Biochemist: The target is a heavy-metal-associated domain-containing protein from a Thermoleophilia bacterium, possibly just one domain of it, and the binder is an antibody Fv.

Target sequence: MRESIQLHEIRCERCVNRLATALAPIKGLVEARVEMGTSSIIVEYAEGSQAEVNEAIKKAGFAVLDRFELPSTSTGTSVPVPG

Starting binder: VH: EVQLVESGGGLVQPGGSLRLSCAASGFSLEYYYMHWVRQAPGKGLEWVAYIQPDLGKISYADSVKGRFTISADTSKNTAYLQMNSLRAEDTAVYYCARDDPHYLLEFIIDYWGQGTLVTVSS VL: DIQMTQSPSSLSASVGDRVTITCRASQSIGKRLAWYQQKPGKAPKLLIYSASSLESGVPSRFSGSRSGTDFTLTISSLQPEDFATYYCQQSSLSGATFGQGTKVEIK

Here is the predicted structure of the unmutated complex.
């Protein structure tokens, strides 16, 4: 599952470090990056990992404002990226 | 403007020591993974070490463990690589590099310094 | 430790050729692989991150793909400015391991 999760509020690199620390142990987490302009994170994870992702966000000190599903990237078999 | 300026390279005999510096400007290095990556003449890139000062995280490549020490002085916005017990195979250009913090599970290097040459020779 | 085996170590090509460079990880790294371009006397420049994502400002003739632990960088139509050395890098937080590089030379 791949989604965008809008958080209240990502303002600094220290906030980013807290997210990184909390998310790093999650084995099912494939992608995690910060979109500073929208105060959101982009995550991709295995279906069994959603609870861990939610707990990590809470542990990092963030409240979820909104979330929506994104188109998934390749999941274990490659598809050539269109040029 | 982000800049990384390496210094401290030079000629040293085997078994000797050098300390490299990476002066950062345009950002506070305290909140970044800072890397040292080296490149022997005519050879490929070899990751050496990283430090993240705020998180207290440090790691070394096996080839330098026990001989090199990475550190940072956040008040000077500078990272260091103390290189001891130098060998001929440590001869390389040493780059300081900044990790892009927005990739939370990855090291994606967005800025590199110009490099400083270390030559280990009799 | 994760080792990255890159091939070929060099190749000769003409402008307009399709060029393919491969990199194999010694164990699973998921999509955590980046591709860099380096020209003589310059620091490397990021091209591809997360196996297949194009960095901003990089021409669309560059593409990346993954099959298990095998990763491929493709240049669909080689341009004069593409003659350089290319490196893969496993980008996981265990350490930033590079492949040995592929030098792309003018035929």
């Amino acid at each position: 599952m791949r989604e965008s999760i809008q958080l209240h509020e990502i303002r600094c690199e220290r906030c980013v470090n807290r997210l990184a620390t909390a998310l790093a142990p999650i084995k099912g987490l494939v992608e995690a990056r910060v979109e500073m302009g929208t105060s959101s994170i982009i995550v991709e994870y295995a279906e069994g990992s959603q609870a861990e992702v939610n707990e990590a966000i809470k542990k990092a000190g963030f409240a979820v404002l909104d979330r929506f599903e994104l188109p998934s990237t390749s999941t274990g078999t490659s598809v050539p990226v269109p040029g | 403007e982000v800049q990384l300026v390496e210094s401290g390279g030079g000629l040293v005999q085997p078994g000797g020591s050098l300390r490299l510096s990476c002066a950062a400007s345009g950002f506070s290095l305290e909140y970044y993974y800072m890397h040292w990556v080296r490149q022997a003449p005519g050879k490929g890139l070899e990751w050496v070490a990283y430090i993240q000062p705020d998180l207290g995280k440090i790691s070394y490549a096996d080839s330098v463990k026990g001989r090199f020490t990475i550190s940072a002085d956040t008040s000077k916005n500078t990272a260091y690589l103390q290189m001891n017990s130098l060998r001929a195979e440590d001869t390389a250009v040493y780059y300081c590099a900044r990790d892009d913090p927005h990739y939370l599970l990855e090291f994606i290097i967005d800025y590199w310094g110009q490099g400083t040459l270390v030559t280990v020779s009799s | 430790d994760i080792q990255m085996t890159q091939s070929p170590s060099s190749l000769s090509a003409s402008v307009g050729d399709r060029v393919t460079i491969t990199c194999r990880a010694s164990q699973s790294i998921g999509k955590r692989l980046a591709w860099y371009q380096q020209k003589p006397g310059k620091a490397p420049k990021l091209l591809i991150y997360s196996a297949s994502s194009l960095e901003s400002g990089v021409p669309s003739r560059f593409s990346g793909s993954r099959s298990g632990t095998d990763f491929t960088l493709t240049i669909s139509s080689l341009q004069p400015e593409d003659f350089a050395t290319y490196y893969c890098q496993q980008s996981s937080l265990s350490g930033a391991t590079f492949g040995q590089g592929t030098k792309v030379e003018i035929k």

Where is the site?

Structural biologist: It spans a helical stretch from E13 to A24, loop residue L29, the strand from V30 to V34, and M36. All structures and outcomes here are computed, with nothing measured in an assay. H: and L: mark the binder's heavy and light chains, target residues have no prefix, and numbering is sequential along each chain. The starting design is our first baseline.

Biochemist: Does H:D54L + H:L105I + L:K31R loosen the hold on the target?

Structural biologist: Yes, the predicted hold is far weaker. In the baseline, H:D54 grazes R14 and N17, H:L105 in CDR-H3 rests against L29, E31 and A32, and L:K31 makes a salt bridge to E44 and a hydrogen bond to T73. The mutant has no reliable pose, so the cause is unclear.

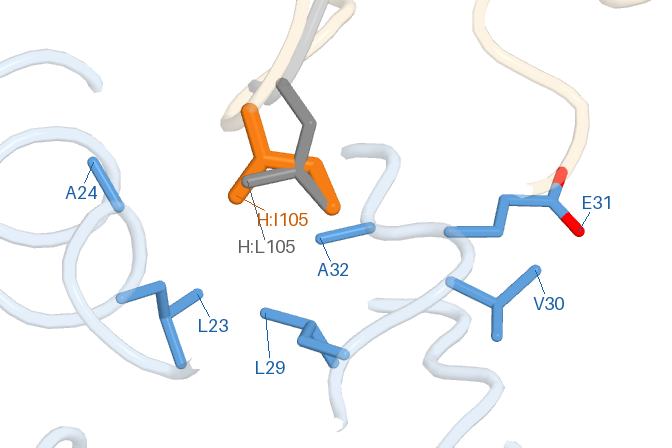
H:L105I beside L29, E31 and A32, with the old side chain gray, the new one orange and target residues blue. Here and below, any dashes link polar atoms that lie close in one sampled model; the text counts only contacts that most of the models share.

Biochemist: How does H:Y31F + H:L55P + H:H102G + H:L105Y alter recognition?

Structural biologist: Predicted recognition worsens sharply, and no clear binding mode emerges. H:H102 ordinarily lies against V34 and M36, with a backbone hydrogen bond to V34. Glycine removes that side chain and may loosen the loop, while proline could distort CDR-H2.

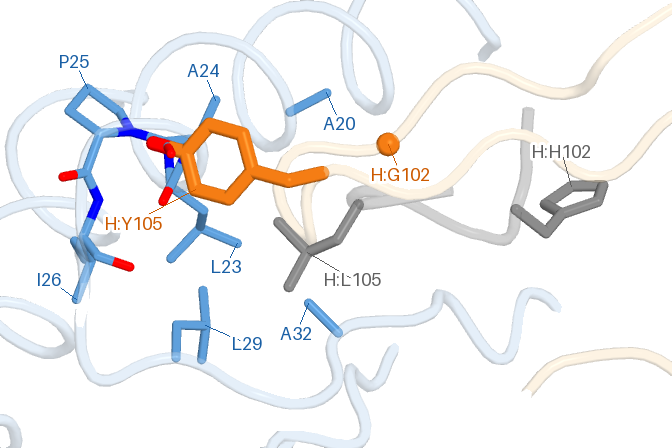
H:L105Y and H:H102G, overlaid on the baseline pose, with A20, L23, A24 and L29.

Biochemist: Can H:L55Y out-bind the baseline?

Structural biologist: No, it is predicted to fall far short. H:L55 in CDR-H2 leans on N17, and with tyrosine the complex has no dependable pose. I infer that a large, rigid ring fits poorly against this part of the helix.

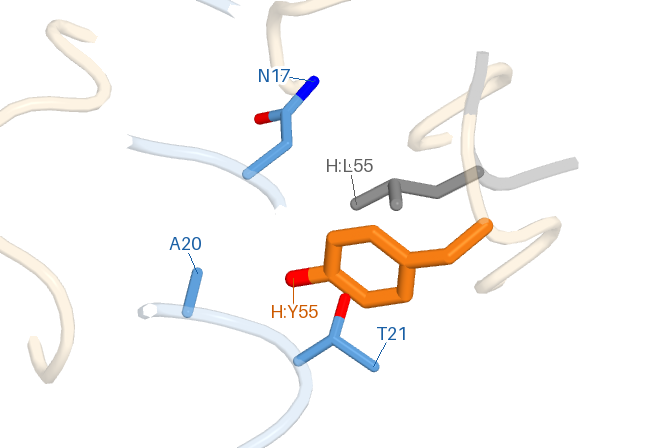
H:L55Y near N17, A20 and T21.

Biochemist: Good or bad for binding: H:L104F?

Structural biologist: Good, by prediction, and it becomes the baseline. H:L104 in CDR-H3 touches A20, A32 and V34, and its backbone hydrogen-bonds to that of A32. Phenylalanine keeps all this and also reaches V16, L19, L23 and R33, probably filling the hydrophobic space between helix and strand more fully. H:L105 gains A24, although H:Y31 loses a backbone hydrogen bond to N17.

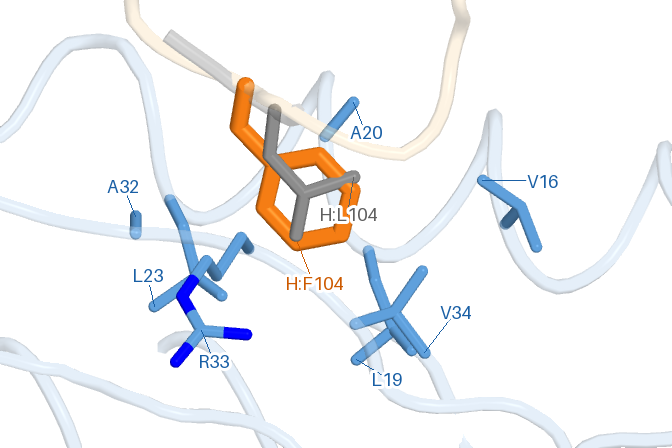
H:L104F among V16, L19, A20, L23, A32 and V34.

Biochemist: Does H:S28N + H:Y31F + H:D54N + H:F104L weaken the hold?

Structural biologist: No, the modelled hold becomes firmer, making this the baseline. In CDR-H1, H:F31 keeps the tyrosine's contacts with E13 and R14, adds packing on N17 and restores the backbone hydrogen bond there. H:N54 hydrogen-bonds to N17, as the aspartate does in the outgoing baseline, and H:N28 makes no lasting contact. The returning leucine gives up V16, L23 and R33, and H:L105 loses A24. A better fit around N17 may outweigh those losses, but no substitution can be credited alone.

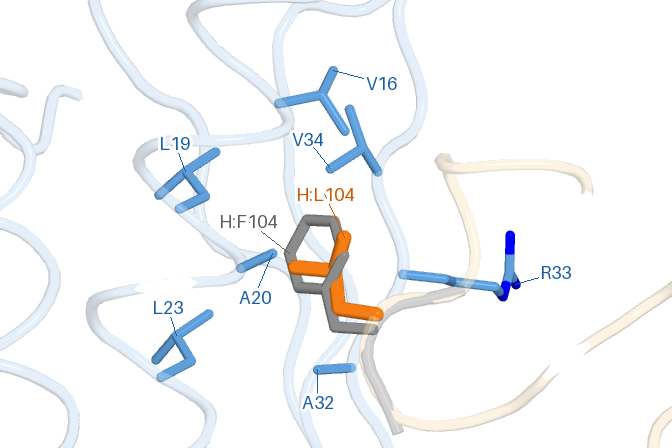
H:F104L with L19, A20, A32 and V34.

Biochemist: What does H:Y32W + H:Y103K + H:L104A do to recognition?

Structural biologist: It is computed to be much worse, with no trustworthy pose. H:Y32 normally packs against E13 and hydrogen-bonds to it, while H:Y103 lies on R33. Lysine would bring a positive charge near that arginine, and alanine would leave the hydrophobic space largely empty.

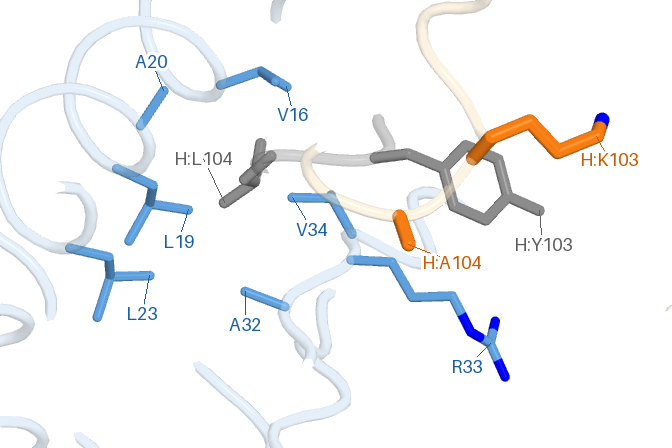
H:L104A and H:Y103K, overlaid on the baseline pose, near A20, A32, R33 and V34.

Biochemist: Can H:L105F beat the baseline?

Structural biologist: No, predicted binding drops steeply. The leucine covers L29, V30, E31 and A32. The ring picks up L23 and A24 but loses V30, and the pose shifts. It seems to fit only by displacing the binder, so touching new residues need not help.

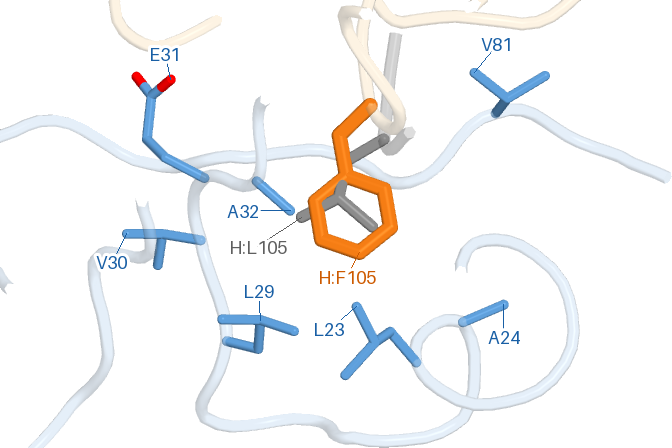
H:L105F with L23, A24, L29, V30, E31 and A32.

Biochemist: Good or bad: H:F31S + H:Y32A + H:N54D + H:L105S?

Structural biologist: Very bad for predicted binding, and the pose is unresolved. Both CDR-H1 rings covering E13 disappear, along with the leucine against the strand. Such small replacements probably bury too little surface.

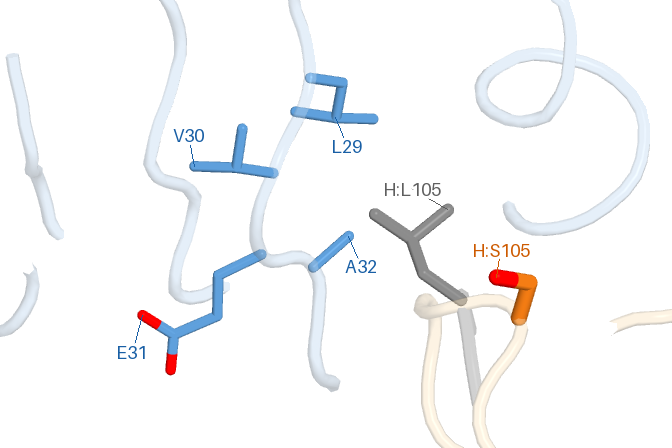
H:L105S, overlaid on the baseline pose, beside L29, V30, E31 and A32.

Biochemist: Does H:E30Y + H:F31Y + H:N54Q + H:L104I reduce the hold?

Structural biologist: Yes, greatly, in the prediction. H:E30 has no persistent contact to lose, and the other changes are conservative, though a longer amide at H:54 might miss N17. With no credible pose, the contacts cannot explain the drop.

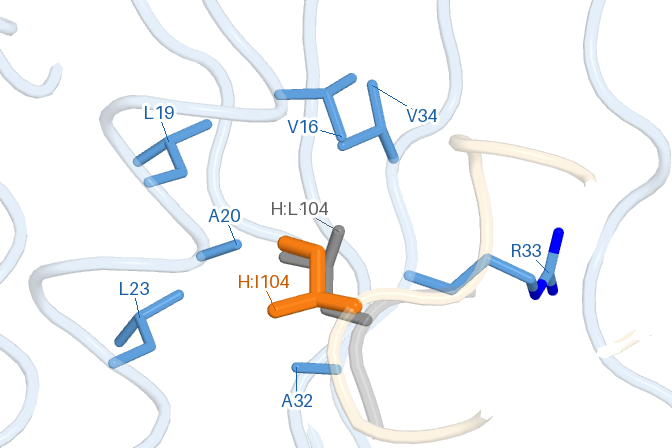
H:L104I near L19, A20, A32 and V34.

Biochemist: How does H:Y32H + H:H102M + H:L104I change recognition?

Structural biologist: Predicted recognition improves, and this is now the baseline. H:H32 preserves the packing and hydrogen bond with E13. H:M102 touches V16, V34 and M36, like the histidine before it, and H:I104 keeps L19, A20, A32 and V34. Both backbone hydrogen bonds to the strand survive, and H:L105 regains A24. Flexible, nonpolar methionine may suit its hydrophobic neighbours, but the nearly identical contacts leave the source of the gain uncertain. Isoleucine at H:104 is evidently tolerated in this company.

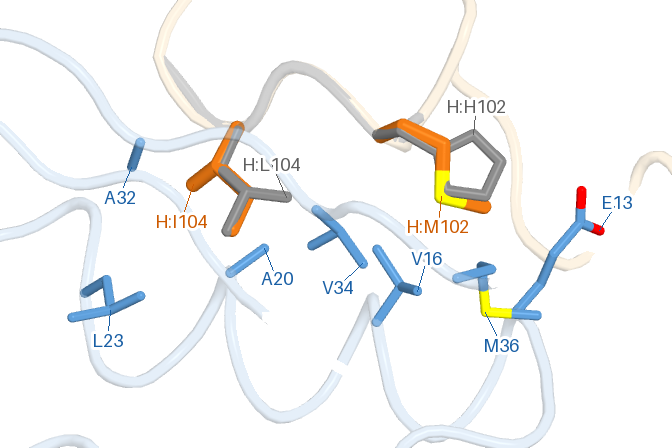
H:L104I and H:H102M with V16, A20, A32, V34 and M36.

Biochemist: Can H:I104D out-bind that baseline?

Structural biologist: No, it falls far short in the modelling and finds no convincing pose. The isoleucine sits among L19, A20, A32 and V34. Burying a carboxylate there would mean stripping away its water without offering a partner charge, which likely explains the loss.

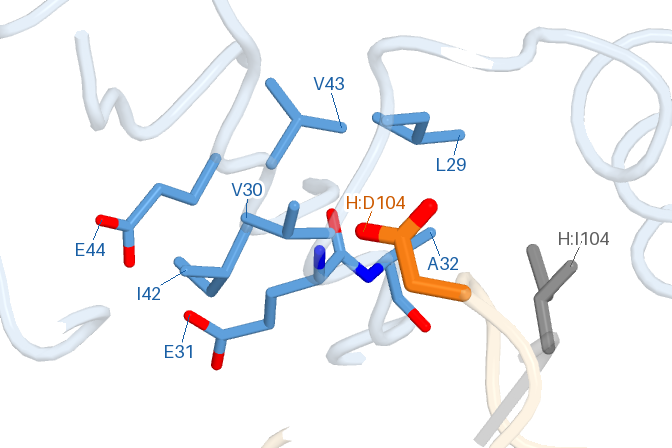
H:I104D, overlaid on the baseline pose, with V30, E31, A32 and E44.

Biochemist: Good or bad for binding: H:Q52G + H:I104Y + H:L105M?

Structural biologist: Predicted to be very bad, with the docking left uncertain. Glycine removes the side chain of H:Q52, which hydrogen-bonds to N17. Tyrosine could push a hydroxyl into the nonpolar space at H:104, and methionine reshapes the contact with the strand. Their effects cannot be separated.

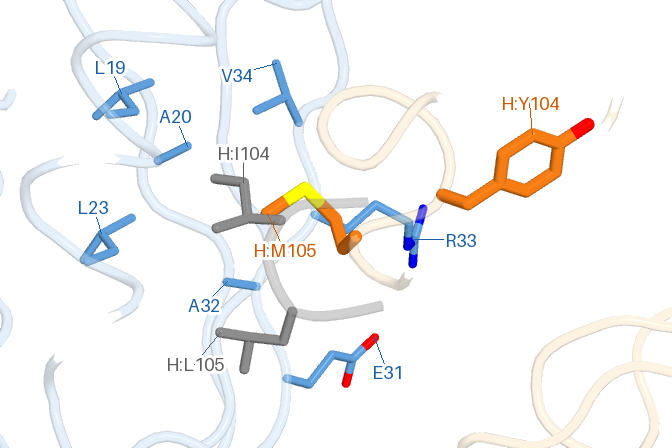
H:L105M and H:I104Y, overlaid on the baseline pose, near L19, A20, L23 and A32.

Biochemist: Does H:N28W + H:P101K + H:Y103K + H:L105Q loosen the hold?

Structural biologist: Yes, the expected hold is much weaker, and no pose is well supported. H:P101 only brushes E13, V16 and N17, but its rigidity may help shape CDR-H3. The mutant also puts lysine by R33 again and makes H:105 polar.

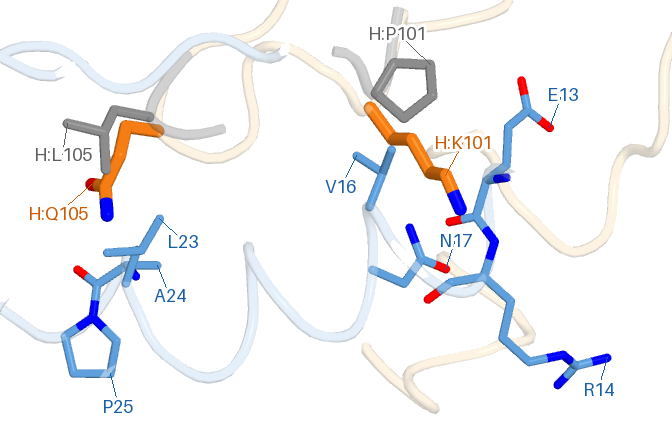
H:L105Q and H:P101K, overlaid on the baseline pose, with E13, V16, N17, L23 and A24.

Biochemist: How does recognition respond to H:F31Y + H:L55I + H:P101R + H:L105S?

Structural biologist: It is predicted to deteriorate badly, with no reliable placement of the binder. Serine could hardly cover the leucine's patch, which includes A24 and L29 through A32. Losing the proline or reshaping the contact with N17 may also contribute.

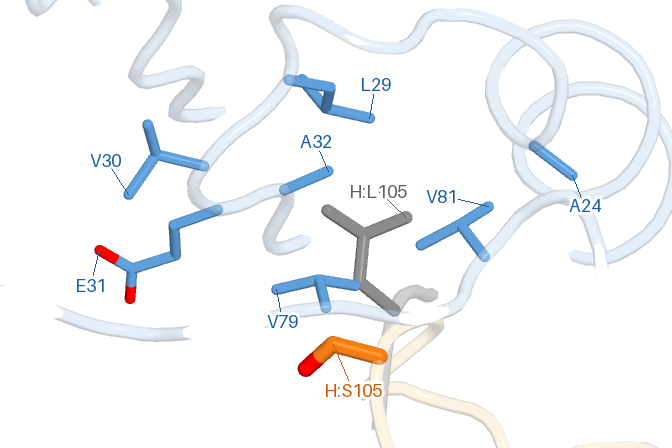
H:L105S near A24, L29, V30, E31 and A32.

Biochemist: Can H:N28D + H:F31E + H:P101L + H:L105I outdo the baseline?

Structural biologist: No, its computed binding is far poorer and its pose undetermined. H:N28 skims E13 and H:F31 lies against it, so two new carboxylates might repel that glutamate. The changes in CDR-H3 could matter just as much.

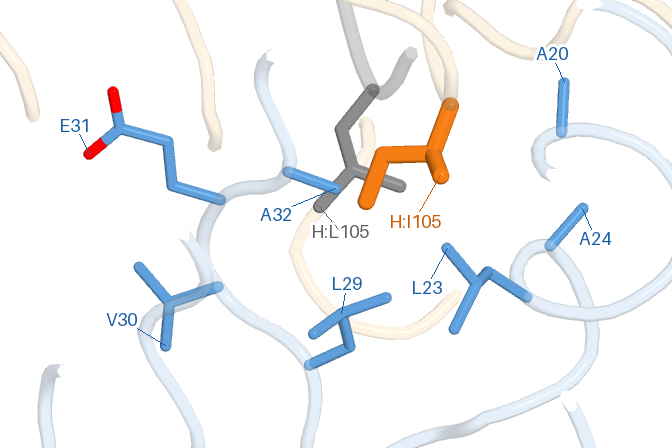
H:L105I with A24, L29, V30, E31 and A32.

Biochemist: Good or bad: H:F31D + H:N54K + H:I104F?

Structural biologist: Very bad, as predicted, with no dependable pose. Phenylalanine at H:104 helps in the starting design, so I suspect the other two, although the background now differs. Aspartate replaces a ring against E13, and lysine replaces an amide that hydrogen-bonds to N17.

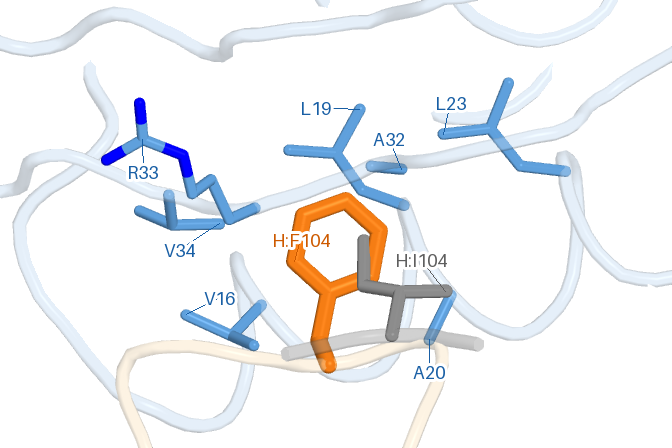
H:I104F among V16, L19, A20, L23, A32 and V34.

Biochemist: Does H:E30D + H:F31Y + H:Y103V reduce the hold?

Structural biologist: Yes, the predicted reduction is large, although the contacts change little. H:Y31 keeps the phenylalanine's interactions and adds a hydrogen bond to R14. H:D30 still grazes N17 but no longer R14, and H:V103 still meets R33. Valine may cover the arginine less well than a ring, but the contacts do not account for such a drop.

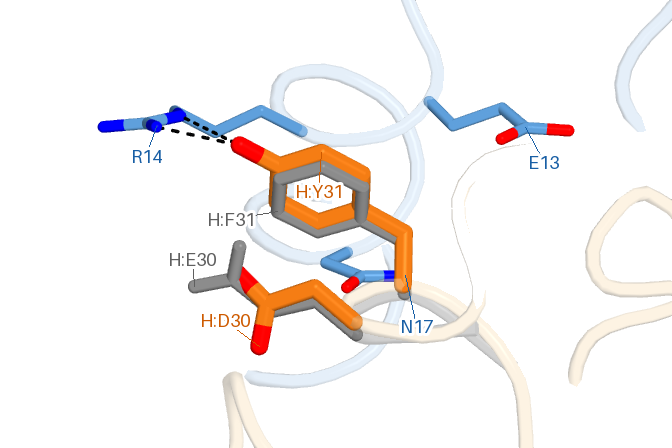
H:F31Y and H:E30D beside E13, R14 and N17.

Biochemist: Which design is best overall?

Structural biologist: The one carrying H:S28N + H:Y31F + H:Y32H + H:D54N + H:H102M + H:L104I relative to the start. It is predicted to bind far better than the starting design, and its interface is modelled with confidence.

Final sequence: VH: EVQLVESGGGLVQPGGSLRLSCAASGFNLEFHYMHWVRQAPGKGLEWVAYIQPNLGKISYADSVKGRFTISADTSKNTAYLQMNSLRAEDTAVYYCARDDPMYILEFIIDYWGQGTLVTVSS VL: DIQMTQSPSSLSASVGDRVTITCRASQSIGKRLAWYQQKPGKAPKLLIYSASSLESGVPSRFSGSRSGTDFTLTISSLQPEDFATYYCQQSSLSGATFGQGTKVEIK

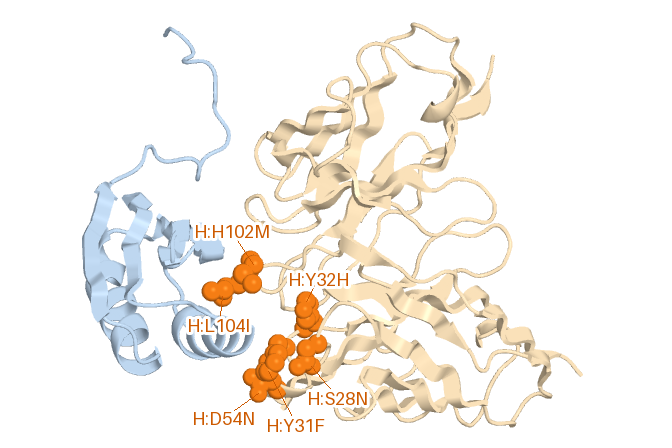
The whole final complex, with the target pale blue, the binder pale orange and side chains that differ from the start as orange spheres.

Biochemist: So what does this target want from a binder?

Structural biologist: The predictions favor a CDR-H3 that pairs with the strand through backbone hydrogen bonds, H:102 to V34 and H:104 to A32, while laying hydrophobic side chains between strand and helix. H:104 accepts leucine, isoleucine or phenylalanine, depending on background. Methionine suits H:102, tyrosine at H:103 covers R33, and every mutant replacing H:L105 fares worse, although only phenylalanine is tested alone there.

Along the helix, they favor rings at H:31 and H:32 against E13, with neutral amides at H:52 and H:54 and leucine at H:55 around N17. L:K31 and L:R32 add hydrogen bonds to T73 and the backbone of V30.

The clearest things to avoid are aspartate at H:104, tyrosine at H:55 and phenylalanine at H:105. Acidic or tiny residues at H:31, lysine at H:103 and loss of H:P101 also look unfavorable, but that evidence comes only from combined substitutions.